Interface edits in a nanobody against a phage tail assembly chaperone

The binder covers a mostly helical surface of the phage tail assembly chaperone from Ralstonia solanacearum, formed by one stretch near the middle of the chain and another near its C-terminus. All structures and changes in binding described here are computed, not measured in a laboratory.

Target sequence: MSFKIALSETYRAPVEVTLPNEAGEAETSEFTAVFRRCTTTQLTELAEKSPRLVMAEVLAGWDGLVNGDGTAVPVTVDTRAALLEIPQALQALNQSFWTSVSTARAKN

Starting design, a 123-residue nanobody: QVQLQESGGGLVQAGGSLRLSCTASGRTSKFFFMGWFRQAPGKDREFVAAIMWNGNYTDNAGSVKGRFTISRDNAKNTVYLQMNSLKPEDTAVYYCAAPRGVGIREESDYDYWGQGTQVTVSS

Co-folded model of the target and the binder:
């Protein structure tokens, strides 16, 4: 196997989103985000931006995101925009991204 | 040159609260994260919490989660650590620190350190 000089362009990270259901009870859902791998320079620039702008640049896709009827939400320009308009989802994605890059040697 | 100055330490009874402050001066535009570490007598420095200067990300060590809250005031270039429900095990010197890059959990991620402020929690 040849030595690979570059890592994959994307990687996966878990996302937990908590939203109130119709009864007002907190429900936690999980899915997997696919993030673009960033250089140190890119991360420094992203750290100056809002979560919306960060996700616009780094969110490449997802797995395990479903509609209310249980069908998968495909990755499209429109579904991506809709996801980022949900405040709790945007916050959860932002948390997942910065945890993935800042705690790579997490002990717990 | 960067200077970090902690304040707000002291003696408090178990169950009480303190708020630590860390004011950054100098070339602070290099810092997108600020963090707190603590060192109990005879122990290594351990991570407590960190925050991005824009406020859009925080991380807390499991041992303080739910009791300590990190926050910031950009107008004053100040980061705060609100410590509630304090326990004798929280007794330590608390250090404010700033990392060179985006890693935040390890002592070796941090180049800039304050002088530390003593927190003593009596039973």
């Amino acid at each position: 196997m040849s030595f690979k000089i570059a890592l994959s362009e994307t990687y996966r990270a878990p996302v937990e989103v908590t939203l109130p259901n119709e009864a007002g009870e907190a429900e936690t859902s999980e899915f997997t985000a696919v993030f673009r791998r960033c250089t140190t320079t890119q991360l420094t620039e992203l750290a100056e931006k809002s979560p919306r702008l960060v996700m616009a640049e780094v969110l490449a896709g997802w797995d395990g995101l479903v509609n209310g009827d249980g069908t998968a939400v495909p990755v499209t320009v429109d579904t991506r925009a809709a996801l980022l308009e949900i405040p709790q989802a945007l916050q959860a994605l932002n948390q997942s991204f910065w945890t993935s890059v800042s705690t790579a040697r997490a002990k717990n | 040159q960067v200077q970090l100055q902690e304040s707000g330490g002291g003696l408090v009874q178990a169950g009480g609260s303190l708020r630590l402050s860390c004011t950054a001066s100098g070339r602070t535009s290099k810092f997108f994260f600020m963090g707190w570490f603590r060192q109990a007598p005879g122990k290594d420095r351990e991570f407590v919490a960190a925050i991005m200067w824009n406020g859009n990300y925080t991380d807390n060590a499991g041992s303080v989660k739910g009791r300590f809250t990190i926050s910031r005031d950009n107008a004053k270039n100040t980061v705060y650590l609100q410590m509630n429900s304090l326990k004798p095990e929280d007794t330590a010197v608390y250090y404010c620190a700033a990392p060179r890059g985006v890693g935040i959990r390890e002592e070796s991620d941090y180049d800039y350190w304050g002088q530390g402020t003593q927190v003593t929690v009596s039973s």

Numbering is sequential along each chain and follows no antibody scheme. Each step edits the template, meaning the best design so far.

Step 1 combines F32L in CDR1 with R105P in CDR3. Binder Phe32 rests against target Thr44 and Ala47, and binder Arg105 against target Thr103. The pair is predicted to be harmful and is dropped. The variant cannot be placed reliably on the target, so contacts do not show which edit is responsible.

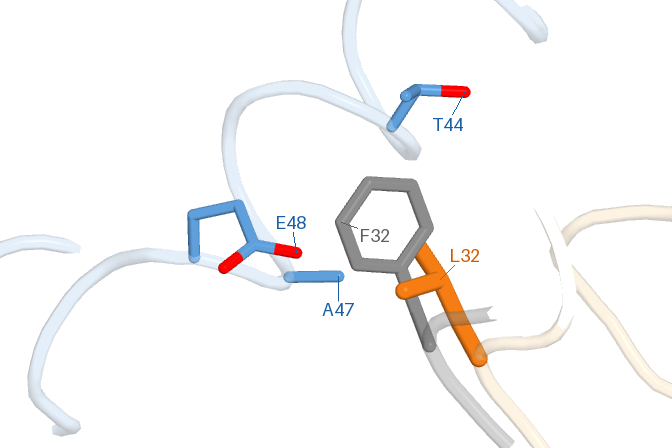
F32L beside target Thr44, Ala47 and Glu48, with the old side chain gray, the new one orange and target residues blue. Here and below, any dashes link polar atoms that lie close in one sampled model; the discussion ignores those that don't recur across predictions.

Step 2 makes E106D and D109M in CDR3, where binder Glu106 and Asp109 each graze target Arg105. The modelled interaction gets much weaker, and the template stays. No dependable binding geometry emerges. Shortening one acidic side chain and removing another may reduce attraction to this positively charged part of the target.

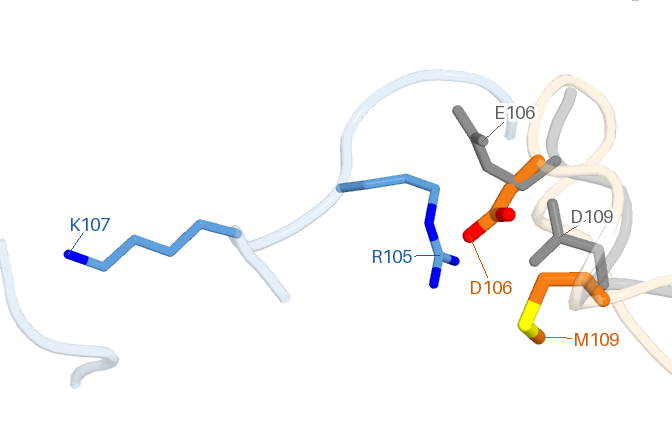
E106D and D109M near target Arg105 and Lys107.

Step 3 pairs F32R with M52E in CDR2. Binder Phe32 touches target Thr44 and Ala47, while binder Met52 lies against target Ala47 and Trp98. This variant scores far below the template and is discarded. Its placement is uncertain, but burying charges against a largely nonpolar patch is a plausible cost.

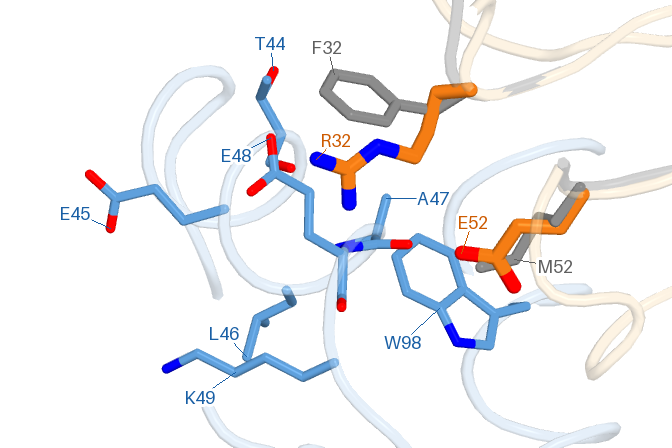
F32R and M52E, laid onto the earlier design's pose, near target Thr44, Ala47 and Trp98.

Step 4 introduces N56Y and Y57F in CDR2. Binder Asn56 touches target Pro51 and hydrogen-bonds through its backbone to target Asn94. Binder Tyr57 lies across target Gln95, Trp98 and Thr99, with a hydrogen bond to the threonine. The variant is predicted to bind more tightly and becomes the template. Tyr56 keeps the old contacts and adds target Ser50, while Phe57 keeps the packing without the hydrogen bond. Broader coverage by the ring at position 56 may explain the gain, though neither edit is tested alone.

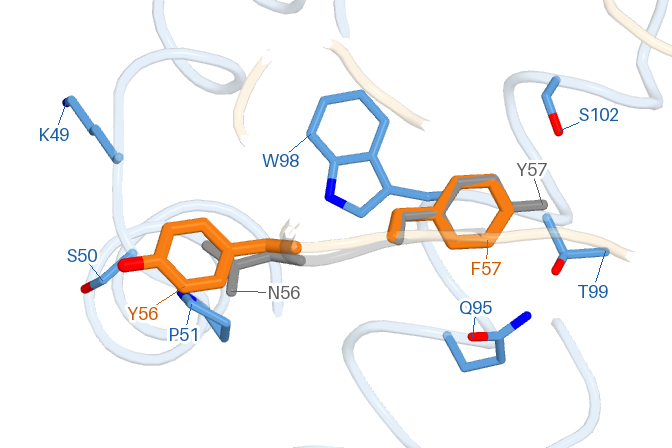
N56Y and Y57F among target Ser50, Pro51, Gln95, Trp98 and Thr99.

Step 5 tests R100K in CDR3, where binder Arg100 has no lasting contact with the target. The edit is predicted to be harmless but brings no gain and is not kept. Lysine finds no stable partner either and preserves the charge, which probably explains the result.

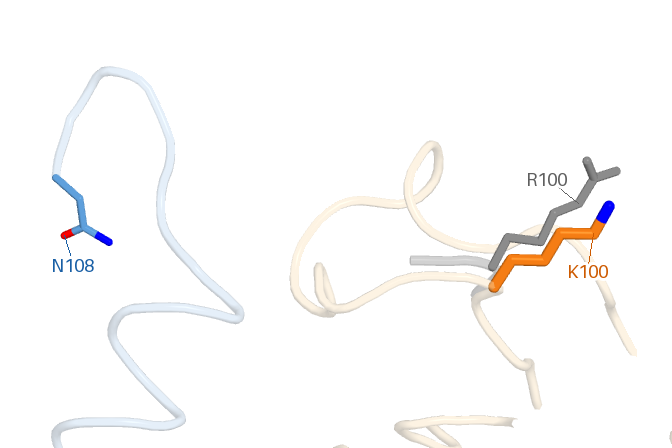
R100K near target Asn108.

Step 6 makes N54R in CDR2, replacing an asparagine that hydrogen-bonds to the backbone of target Ala47. The edit is computed to be favorable and is carried forward. Arg54 lies against target Glu48, binder Met52 gains packing against target Ala47, and binder Gly55 forms a backbone-to-backbone hydrogen bond with that alanine. Binder Lys30 loses its salt bridge to target Glu48. The long, positive side chain may suit its acidic neighbor and let the loop settle closer.

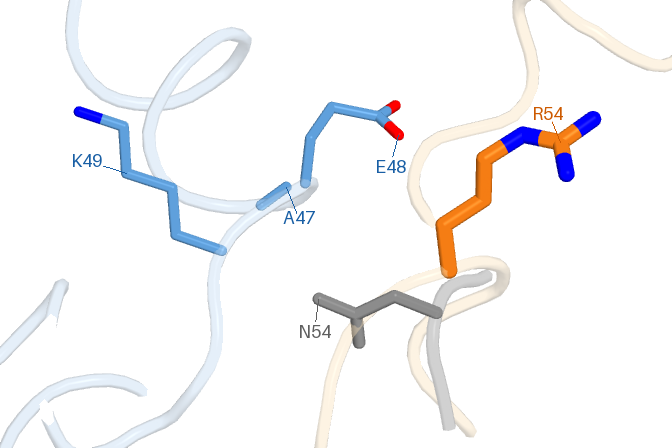
N54R beside target Ala47, Glu48 and Lys49.

Step 7 combines G55Y with E106D. Binder Gly55 holds the backbone bond to target Ala47, and binder Glu106 lightly brushes target Arg105. The pair is predicted to be very harmful and is rejected. No reliable arrangement of the complex results. A tyrosine may crowd the close backbone approach that glycine allows, although this step does not separate the edits.

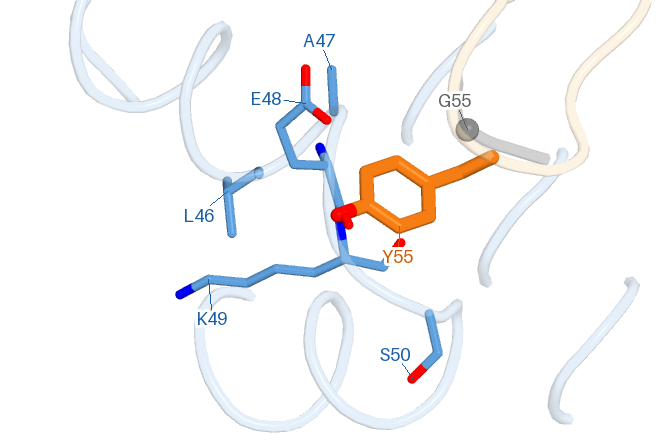
G55Y, laid onto the earlier design's pose, near target Leu46 through Ser50.

Step 8 joins F32V to D59L in CDR2. In this template binder Phe32 touches target Leu43, Ala47 and Trp98, while binder Asp59 just reaches target Thr103. The modelled interaction gets stronger, and both edits enter the template. Val32 sits against target Thr44, Leu59 skims target Gln95, Thr99 and Thr103, and binder Glu106 gains a salt bridge to target Arg105. The benefit could come from a better fit at position 32, from removing a charge beside neutral residues at position 59, or from both.

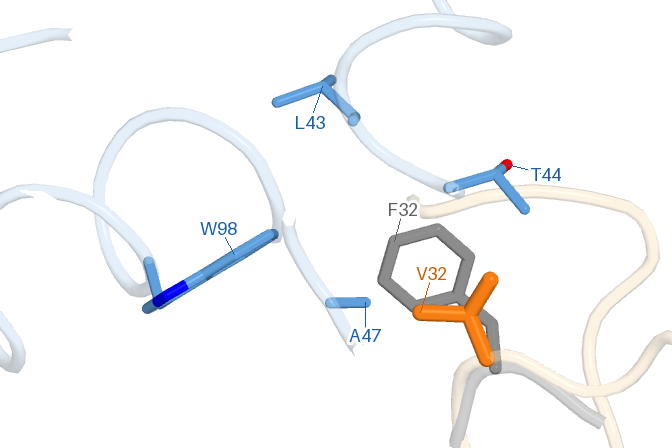
F32V with target Leu43, Thr44, Ala47 and Trp98.

Step 9 makes Y56F and R105D. Binder Tyr56 covers target Ser50 and Pro51, with a backbone bond to target Asn94, and binder Arg105 touches target Thr103. The variant scores about level with the template, which stays. Phe56 preserves the tyrosine's contacts. Asp105 still touches target Thr103 and adds a hydrogen bond to the backbone of target Ala104, but binder Glu106 loses its packing and salt bridge with target Arg105. These changes may offset each other.

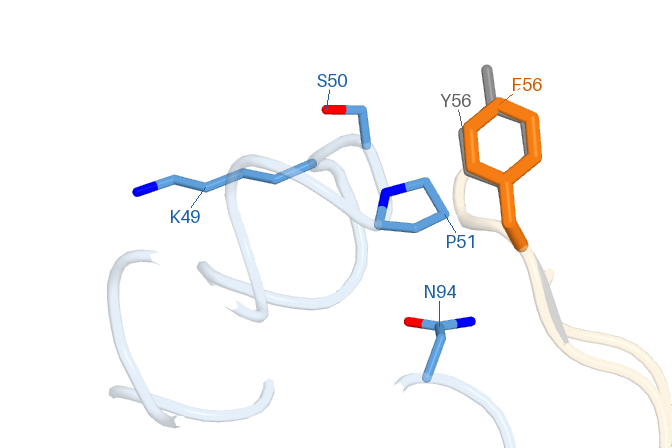
Y56F near target Lys49, Ser50, Pro51 and Asn94.

Step 10 tests G103I in CDR3, where binder Gly103 makes marginal contact with target Ser102. The edit is computed to be neutral and is left out. Ile103 presses against that serine, and salt bridges form from binder Arg54 to target Glu48 and from binder Asp109 to target Arg105, while the one from binder Glu106 disappears. The contacts do not explain why no gain follows.

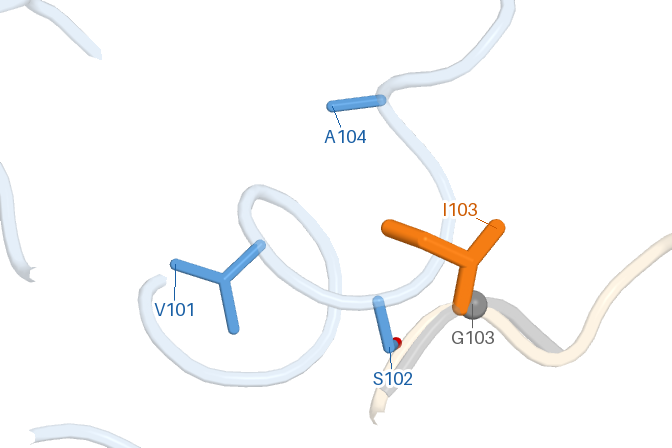
G103I beside target Val101, Ser102 and Ala104.

Step 11 pairs Y56F with T58S in CDR2. Binder Tyr56 lies on target Ser50 and Pro51, and the backbone of binder Thr58 bonds to target Gln95. Predicted binding hardly changes, so neither edit is kept. Those contacts survive, probably because they need neither the tyrosine hydroxyl nor the threonine methyl. Binder Arg54 also gains a salt bridge to target Glu48.

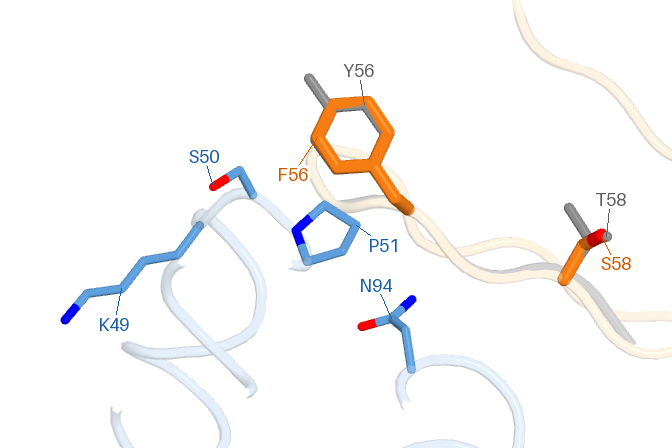
Y56F and T58S with target Lys49, Ser50, Pro51 and Asn94.

Step 12 combines Y56F and G103I, changing the ring on target Ser50 and Pro51 and the glycine beside target Ser102. Together they are predicted to be harmless, without improving on the template. Phe56 additionally reaches target Lys49, and Ile103 rests on target Ser102. This extra packing apparently contributes little.

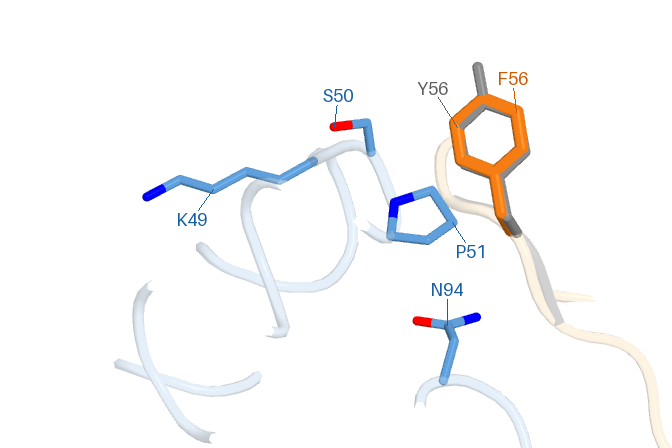
Y56F beside target Lys49, Ser50, Pro51 and Asn94.

Step 13 makes G103I and E106D. Binder Gly103 grazes target Ser102, while binder Glu106 lies against target Arg105 in a salt bridge. The modelled interaction is about as strong as before, and the template stands. Ile103 again meets the serine, whereas the shorter Asp106 scarcely reaches the arginine. The bridge therefore seems dispensable here. This suggests that D109M and G55Y drive the losses in steps 2 and 7, although those steps use different templates.

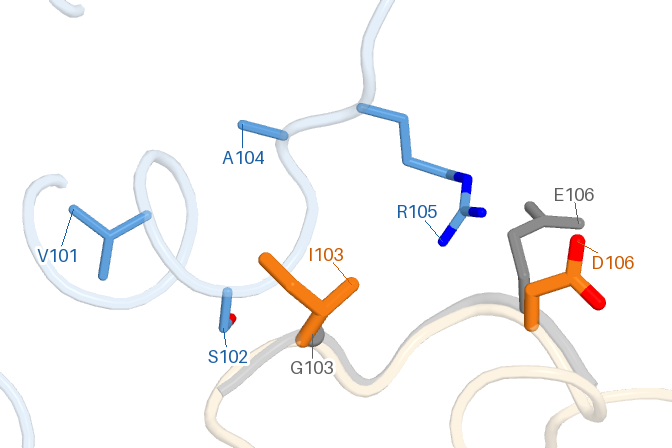
G103I and E106D near target Val101, Ser102, Ala104 and Arg105.

Step 14 tests Y56F alone, at the ring covering target Ser50 and Pro51. The effect is computed to be neutral, and tyrosine stays. Phe56 retains that packing and the backbone bond to target Asn94, implying that the hydroxyl adds little.

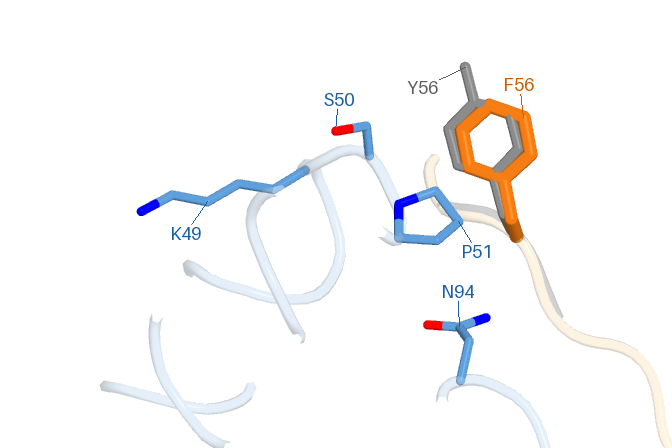
Y56F with target Lys49, Ser50, Pro51 and Asn94.

Step 15 isolates T58S, at the residue whose backbone bonds to target Gln95. The variant is predicted to bind about as tightly as the template and is not adopted. Ser58 keeps the bond, as expected of a main-chain contact. Binder Glu106 loses its packing and salt bridge with target Arg105 at no evident cost.

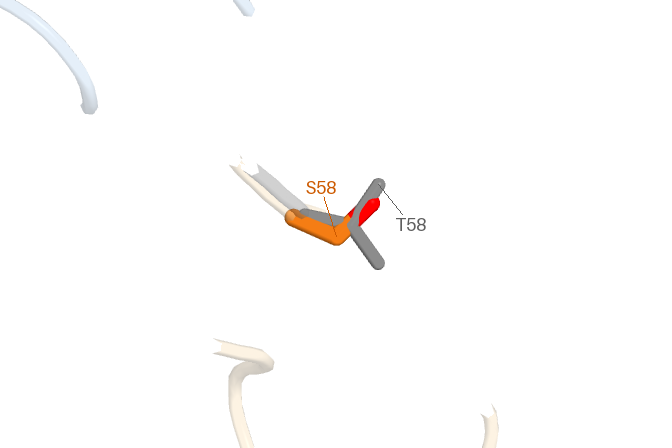
T58S, with no target residue close enough to be drawn.

Step 16 introduces G103A at the glycine that brushes target Ser102. It scores roughly the same as the template, which is retained. Ala103 also makes only slight contact with the serine, and binder Glu106 loses its packing against target Arg105. Position 103 seems to have room for a side chain without needing one.

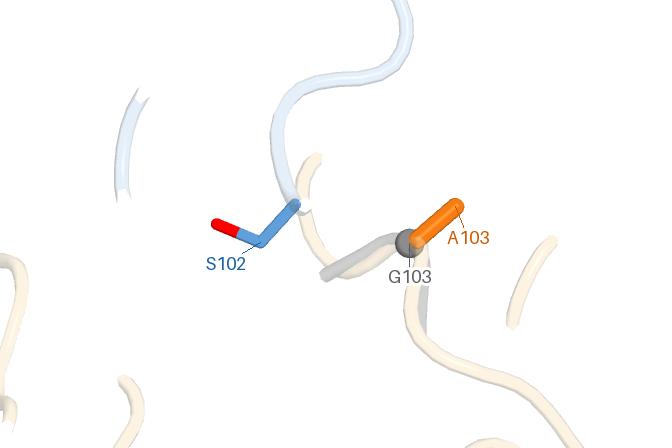
G103A beside target Ser102.

The best design overall is the template from step 8, carrying F32V, N54R, N56Y, Y57F and D59L. It scores far above the starting design, and its interface is predicted with confidence.

Final sequence: QVQLQESGGGLVQAGGSLRLSCTASGRTSKFVFMGWFRQAPGKDREFVAAIMWRGYFTLNAGSVKGRFTISRDNAKNTVYLQMNSLKPEDTAVYYCAAPRGVGIREESDYDYWGQGTQVTVSS

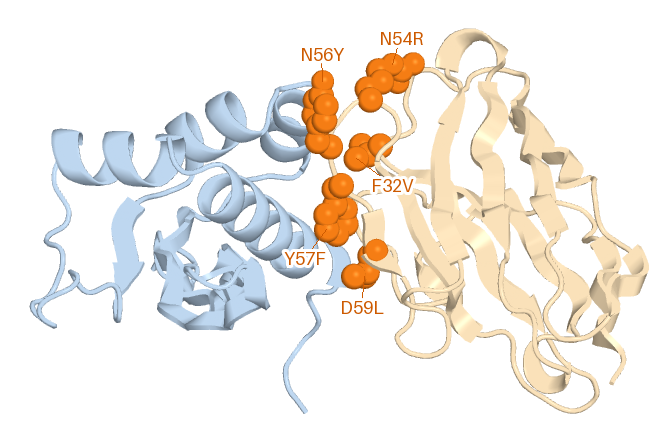
The whole final complex, with the target pale blue, the binder pale orange and side chains that differ from the start as orange spheres.

The predictions favor an interface carried mainly by CDR2. They support arginine at binder position 54 beside target Glu48, tyrosine or phenylalanine at 56 over target Ser50 and Pro51, and an aromatic ring at 57 across target Gln95, Trp98 and Thr99. Binder Met52 supplies nonpolar contact with target Ala47 and Trp98, while the backbones of binder positions 55, 56 and 58 bond to target Ala47, Asn94 and Gln95. Valine at 32 and leucine at 59 are favored as a pair. Binder Phe33 and Ile104 contact target Ser102, and binder Val102 meets target Leu43, but alternatives there are untested.

Binder positions 58, 100 and 103 accept the edits tried without predicted gain, and extra contacts alone do not ensure an improvement. The predictions argue against charges at 32 and 52 together, a bulky replacement for Gly55, leucine at 32 combined with proline at 105, and loss of the acid at 109 alongside E106D. Each of these cautions rests on a paired edit, so the contribution of any single residue remains uncertain.